Swaps in an 87-residue minibinder against an imidazolonepropionase-like amidohydrolase

The target is an imidazolonepropionase-like amidohydrolase; the sequence shown may be a single domain of it.

Target sequence: MTRWVFEGIGLPAGDAVHLEAGVGDAEVLPGRFALPGLVDSHCHLTVGMGERGLVPLGEGAARTMLDELGQAGVRAVRDVGGDRSITLKLAANPEDGKPLILAAGRFFAPEGSYFPGLYEPVSAEQLLAAVAAHVQTDLVSELIRVGIDSVEHGEVITADDLAVLGACGGAWTPTLSAYGPPDPNDTPERLERRRRREEHMATMLPLARQYGVRVLTGSDVFGTVASEIDQLVKYGLTVTEALEAATTSASEFLGLTGTEDVVTYDADPREHPEILGAPAAVVLRGSRIR

Starting binder sequence: SALRELLEELLELNEEEVDPEEFQIDVASNVALGISGFFQFWDFKGDGVDLEWYLDGYREFLEHMFQEKVADRIVDFVREELERMLS

Backbone model:
């Protein structure tokens, strides 16, 4: 394990920091700003999108995606569906330079690294409620009342739902990149549905902040953590809150313990969000991979 | 719930020995993916998405992971849910 040192601004907080880890001779990390390793709280490592919708991806493609996520500074991902034989195999065998994988339903916890979650059988019902509830808001509310503490997508979530979710320390991963831009060929009816959804989400996301709901970033099939941070800001979160959604809020909710994960940048991602796709250095679990 | 009834039905339908909890997680997570995947695909492609066309692709996707009878039943469940949501 190589010793490293970083001096600069620590985000999301914005304070001057001195960070170091490892043993031996130190290398000084490049960059002027640092984030903790990023967390993708809703992804599908074995799922692509093709001409007819969902396409299965094999282990080779999943490993490539993990490499790309690691190069972008993602230290952990929560995979919420697909070919779980591949996902569980990869999760049980973490590799240097790749994110840790929290697989749906059960999480294998290395010694002291993170708390195993048993949310996913309950989260699968939350996903159904979140997707279904653009017409049935009482289903989401009922699931929250029986102890569901993580909502995925949630495009019809109500203020009452957020109040209950916040009171129990719950989370919302809205996957905003799954809501593509208006298509010029959309009918007036579809354009109206998109506007109502967008207006609803722009109202509910700042309200979630007020109720103490942990908002998390999830790439889903199409997005990235960086694109979700940008979308959260567009829907009314502060840039600090959006950075927390990809870092501290996700780690707290998912029970991720992590030492020696750091991502550095040459420019301030609060002012230059495009830099999130081009880190200067990435250290995952003490190993520098960028 | 209707999802829990599906999961119990599929445990009986599935002819391979499986850990019941892991099987139910596999099914539930892929049902959720099938539903959300339709709306994500629909939002990116616009009004050109045909439900049955999507479900045919979804069936092929599921058959990569599940026995044909199990995949067929999952598709039927997801079709019913999507039709209710689109009505």

The structures, contacts and effects on binding described here are all a prediction model's reasonable guesses; none was measured.

Trial 1. The swap was E21D, near the start of the binder's helix 2. Computed binding stayed about level, so E21 was kept. E21 had formed a salt bridge with the target's R106; the shorter D21 lost it and came only loosely near the target's P121. That salt bridge probably adds little to the prediction.

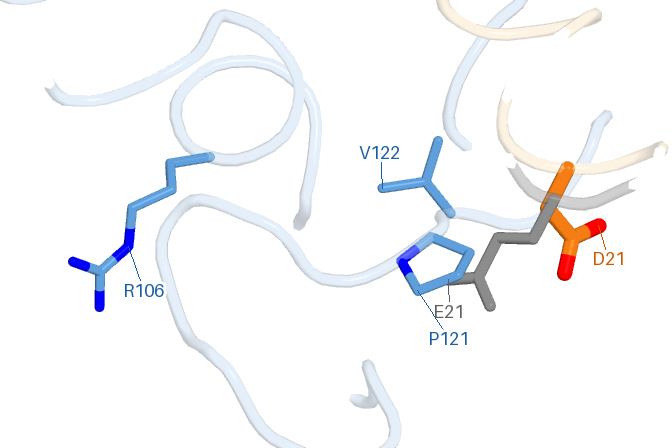
Close-up of E21D, with the old side chain in gray, the new one in orange and the target's R106, P121 and V122 in blue. Each close-up shows one of several predicted models, with close polar atoms joined by dashes; the text goes by what most predictions agree on, which may be fewer bonds.

Trial 2. F41Y changed an aromatic residue in the middle of helix 2. It ranked about the same as the current lead, and F41 stayed. Both side chains packed against the target's M49, E51, R52 and G53, and Y41 added a side-chain H-bond to the backbone of E51. The ring, common to both, is probably what matters most here.

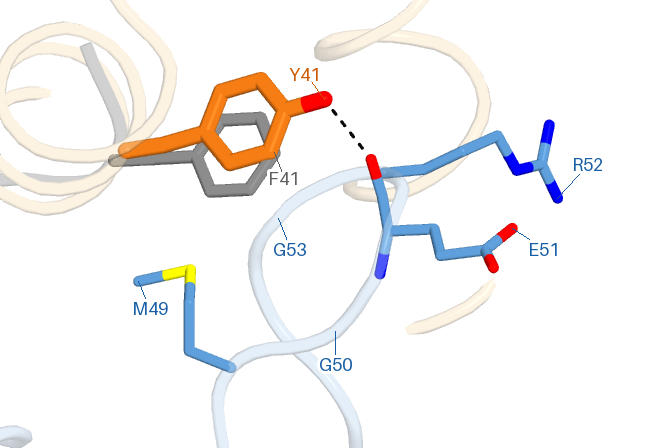
Close-up of F41Y beside the target's M49, G50, E51, R52 and G53.

Trial 3. Two swaps on helix 2 were made together, I25E and L33D. The pair was predicted to destabilize the complex by a large margin, and neither was carried forward. I25 had packed on the target's R84 and G105; E25 made a salt bridge with R84 and rested on L127. L33 had packed on the target's H44, V47 and L54, where D33 kept only faint contact. Elsewhere, the binder's E22 lost its salt bridge with R84, and N30 lost its hold on G82. A charged acid suits the greasy V47 and L54 poorly, which may explain much of the drop, but the two swaps were not separated.

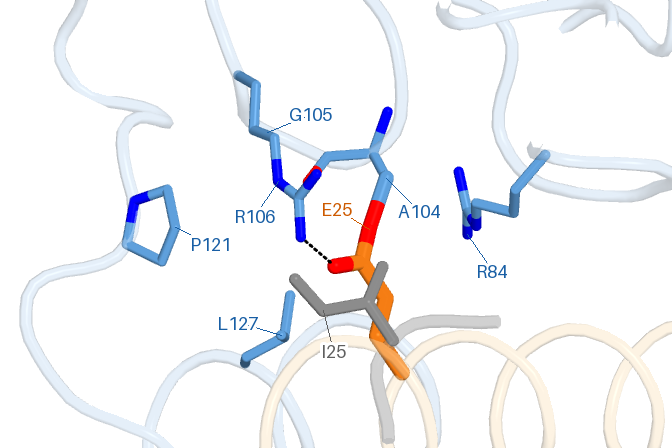
Close-up of I25E near the target's R84, A104, G105, R106, P121 and L127.

Trial 4. W53Y replaced one aromatic residue with a smaller one on helix 3. No real change in computed binding followed, and W53 remained. W53 and Y53 both packed on the target's R52. Exchanging one uncharged ring for another probably left the contact much as it was.

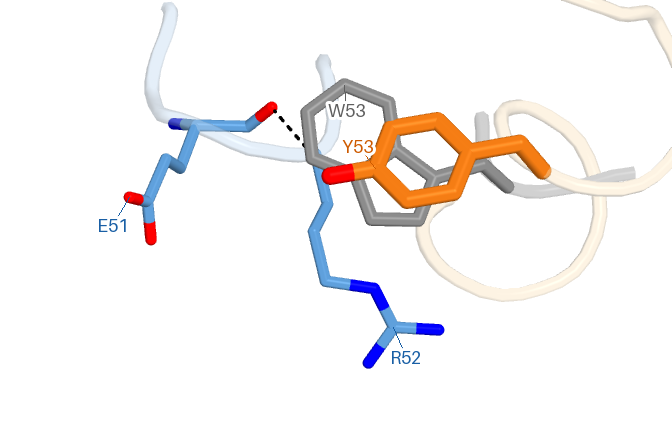
Close-up of W53Y beside the target's E51 and R52.

Trial 5. F44R, toward the end of helix 2, was paired with G57N on helix 3. Together they ranked better than the current lead, and both were carried forward. F44 had packed on the target's G180 and F222. R44 kept that packing and added side-chain H-bonds to the backbone of S177 and A178. G57 had hardly met the target, whereas N57 packed on R52 and its side chain H-bonded to the backbone of R52 and L54. There were costs: the binder's D43 gave up a salt bridge with R190, though it gained an H-bond to the backbone of G180, and Y54 no longer packed on G53. The new polar contacts plausibly account for the gain, but how it divides between the swaps is unknown.

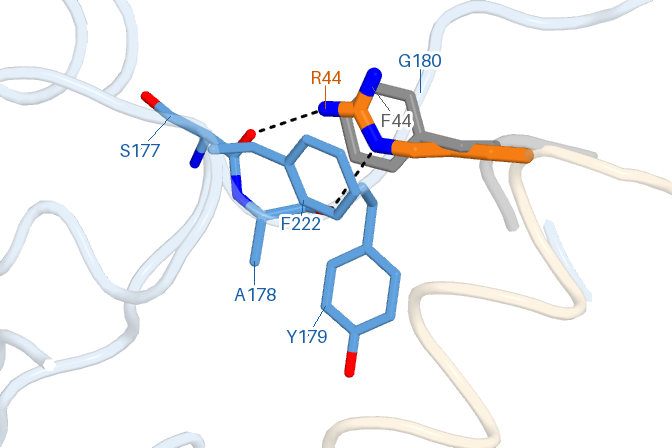
Close-up of F44R near the target's S177, A178, Y179, G180 and F222.

Trial 6. I25W on helix 2 came with Y54D on helix 3. The pair was expected to hurt binding, so I25 and Y54 were retained. In the current lead I25 packed on the target's R84 and L127; W25 kept L127 but turned to A104 and G105 in place of R84. Y54 had only grazed R52 and L54, and D54 grazed R52 alone. The bulk of tryptophan may fit poorly at position 25, though Y54D could share the blame.

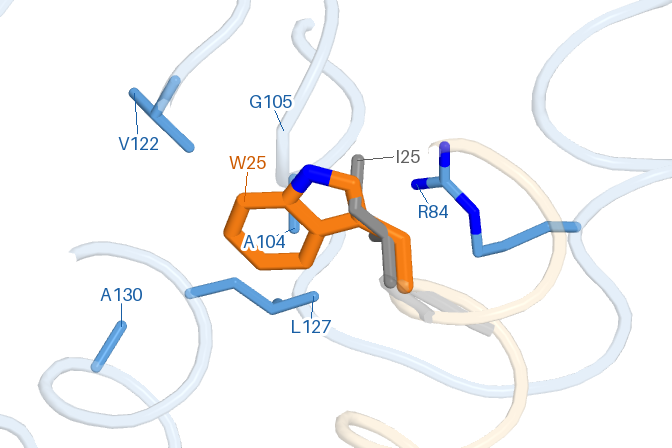
Close-up of I25W near the target's R84, A104, G105, V122, L127 and A130.

Trial 7. L33F and D43S, both on helix 2, were tried together. Computed binding went down sharply, and both swaps were dropped. F33 still packed on the target's H44, V47 and L54, and also reached V221. D43 had made salt bridges with R194 and R197 and a backbone H-bond to R190; S43 lost all of these, keeping contact with Y179 only. Removing a negative charge from among arginines is a likely cause, but a poor fit for the larger F33 cannot be excluded.

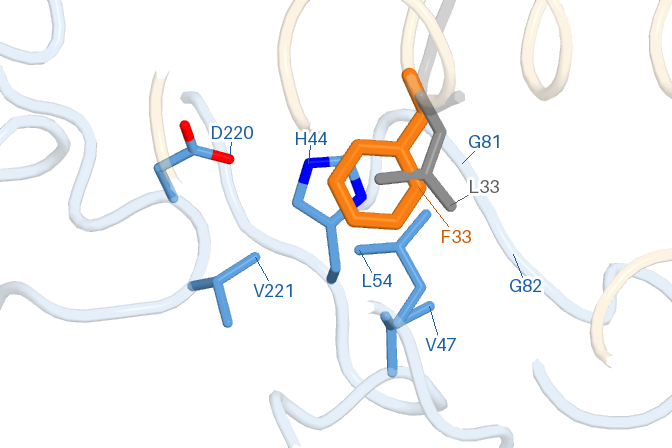
Close-up of L33F near the target's H44, V47, L54, G81, G82, D220 and V221.

Trial 8. Q24F and W42R were made at opposite ends of helix 2. The double swap ranked level with the current lead and was not adopted. Q24 had scarcely met the target's L128, while F24 packed on A124. W42 had packed on R193 and made a backbone H-bond to R190; R42 lost both and placed its positive charge close to that of R193. The packing gained at position 24 may have offset the losses at 42, but this trial cannot show it.

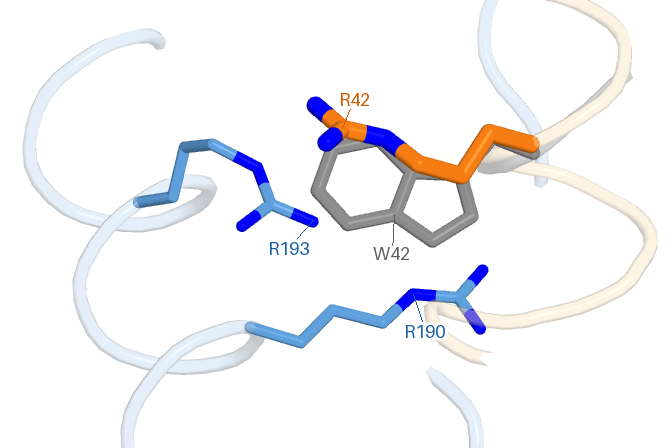
Close-up of W42R beside the target's R190 and R193.

Trial 9. D26E and F39Q were the next swaps, again on helix 2. Together they were expected neither to help nor to hurt, and D26 and F39 stayed. D26 had packed on the target's R84 and formed a salt bridge with it. E26 kept the packing but exchanged the salt bridge for a side-chain H-bond to R84's backbone, and it sat near the like-charged D83. F39 had only brushed Y179 and R193, and Q39 held no steady contact. One polar contact with R84 probably made up for the other.

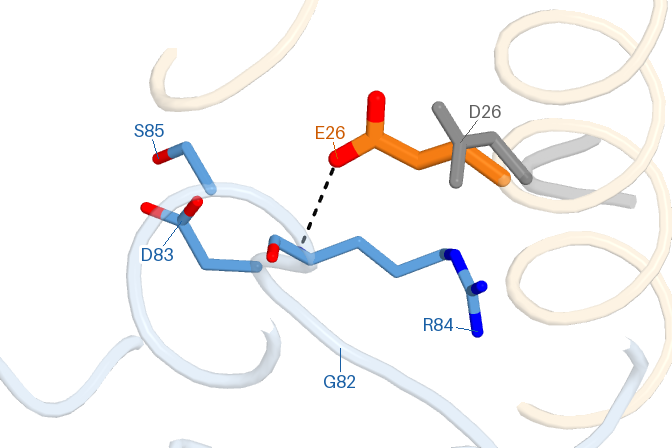
Close-up of D26E near the target's G82, D83, R84 and S85.

Trial 10. S29T added a methyl group on helix 2. The predicted stability of the complex was essentially unchanged, and S29 was kept. S29 lay at the fringe of the target's V80, G81, R84 and V131; T29 did too, with A104 now also nearby. So small an addition at a weak contact would be expected to matter little.

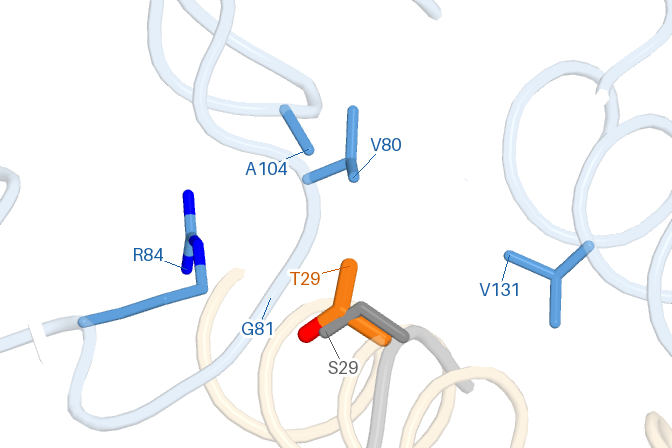
Close-up of S29T near the target's V80, G81, R84, A104 and V131.

Trial 11. W53D returned to the helix 3 position that faces the target's R52. This swap was predicted to stabilize the complex, and D53 joined the current lead. W53 had packed on R52, whereas D53 formed a salt bridge with it. The binder's Y54 regained its packing on G53, while N57 lost its H-bond to the backbone of R52. Opposite charges attract, which probably explains why D53 gained where the uncharged Y53 had not.

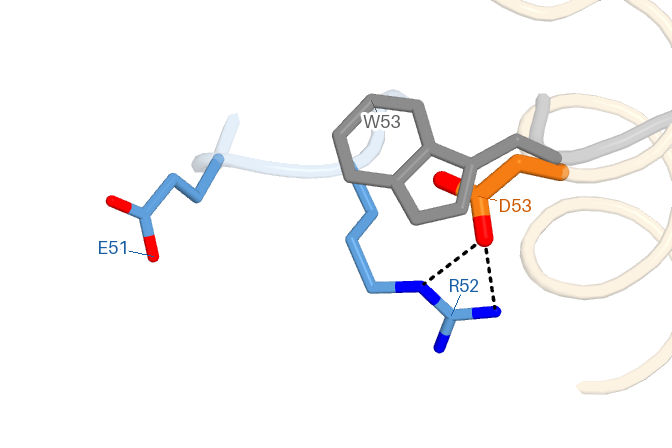
Close-up of W53D beside the target's E51 and R52.

Trial 12. D26Q on helix 2 was combined with H64M on helix 3. The result was about even with the current lead, so D26 and H64 remained. D26 packed on the target's R84; Q26 did the same and added a side-chain H-bond to its backbone. H64 and M64 both packed on P56. Elsewhere, the binder's D19 gained a salt bridge with R106 and M65 lost its packing on G82. With the main packing preserved at both positions, a level result is unsurprising.

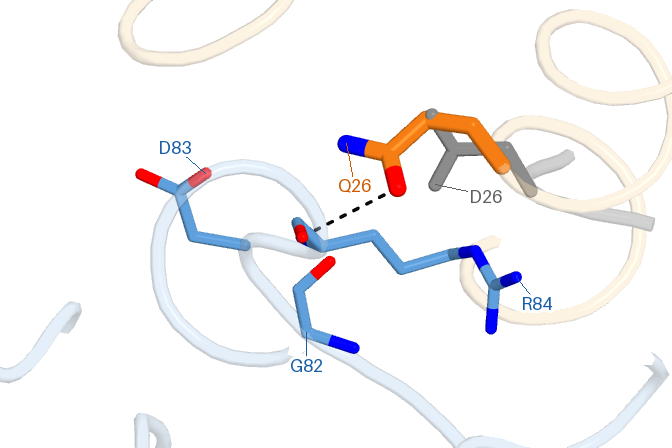
Close-up of D26Q near the target's G82, D83 and R84.

Trial 13. E22T on helix 2 was joined by D47N in the loop that follows. Computed binding barely moved, and E22 and D47 were kept. E22 had a salt bridge with the target's R84, and T22 had no steady contact. D47 had a salt bridge with R190, which N47 replaced with a side-chain H-bond to the backbone of N185. The contacts alone do not explain why losing both salt bridges cost so little.

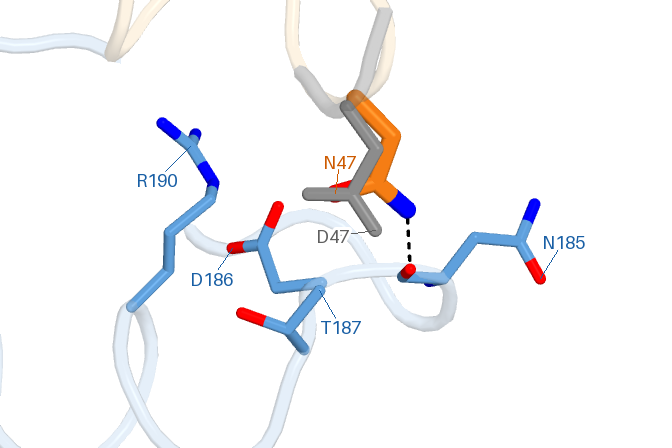
Close-up of D47N near the target's N185, D186, T187 and R190.

Trial 14. M65I was a swap between greasy side chains on helix 3. It ranked about the same, and M65 stayed. M65 packed on the target's G82 and D83, I65 on D83 alone, while the binder's K45 gained a salt bridge with E51. That new contact may have balanced the lost packing.

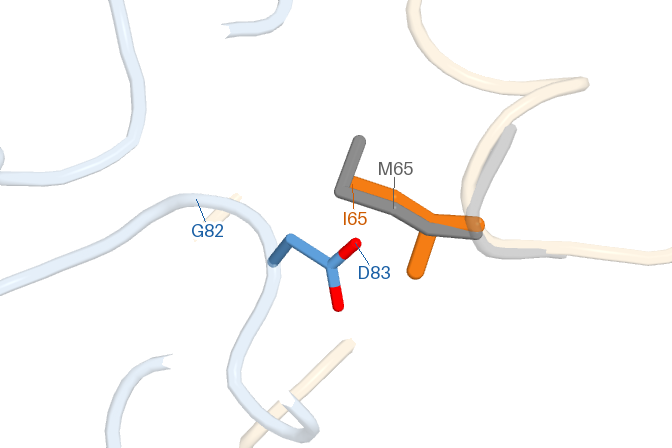
Close-up of M65I beside the target's G82 and D83.

Trial 15. V31I enlarged a greasy side chain on helix 2. No meaningful shift in computed binding resulted, and V31 was retained. Neither V31 nor I31 had a steady contact with the target, which probably explains the result.

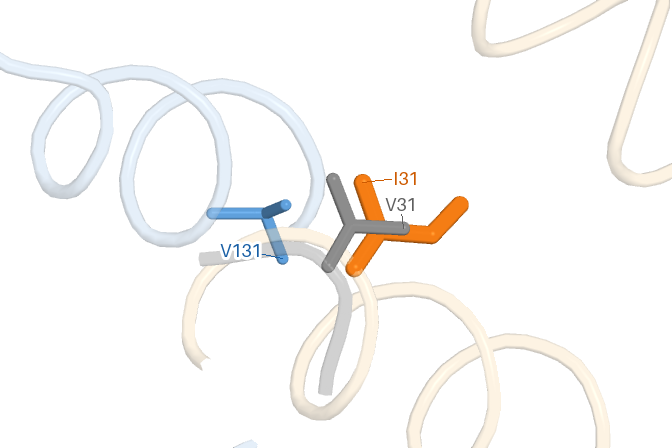
Close-up of V31I, with the target's V131 drawn.

Trial 16. L7V shortened a greasy side chain on helix 1. Predicted binding was again about the same, and L7 was kept. L7 had packed on the target's L128, and V7 did not reach it. The binder's A28 packed on L128 instead, and K45 gained a salt bridge with E51, but D26, N30 and A32 lost packing on R84, G82 and H134. Why these changes should cancel is not clear from the contacts.

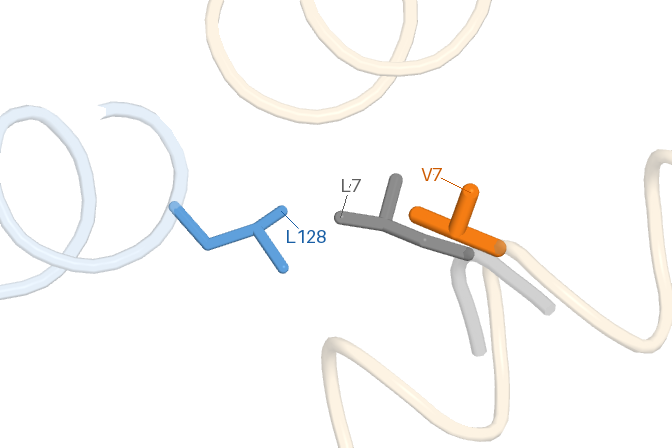
Close-up of L7V beside the target's L128.

The best design overall is the one reached in trial 11, carrying F44R, G57N and W53D. It ranked far better than the starting design, and its interface is predicted with confidence.

Final binder sequence: SALRELLEELLELNEEEVDPEEFQIDVASNVALGISGFFQFWDRKGDGVDLEDYLDNYREFLEHMFQEKVADRIVDFVREELERMLS

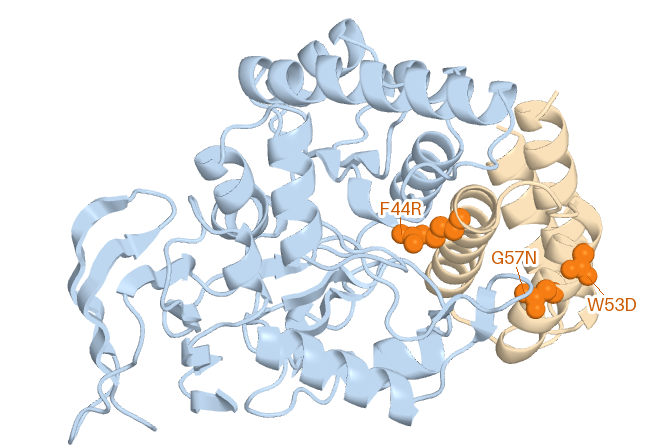
The whole final complex, with the target in pale blue, the binder in pale orange and the side chains that differ from the start as orange spheres.

What this target wants from a binder, as far as the predictions show, is a greasy core edged with well-placed charge. Leucine at position 33 suits the target's H44, V47 and L54, and isoleucine at 25 suits the surface around R84 and L127. Every swap tried at either position came in a pair that ranked worse, so the predictions favor leaving both alone, without proving either one decisive. At 41, an aromatic ring against M49 to G53 is favored, and phenylalanine and tyrosine served equally well.

Around the target's arginines, the predictions favor acids, but not everywhere. Aspartate at 53, facing R52, has the clearest support because it was tested alone. Aspartate at 43, facing R194 and R197, looks valuable, though its loss was tested only alongside L33F. Salt bridges from positions 21, 22 and 47 seemed to matter much less. Arginine at 44 and asparagine at 57, which reach the target's backbone, are favored as a pair.

The things to avoid are an acid at 33, a charged or very bulky side chain at 25, and the loss of the negative charge at 43, each with the doubt that comes from paired swaps. Positions 26, 29, 31 and 65 tolerated the modest changes tried, so they appear to offer freedom more than gain.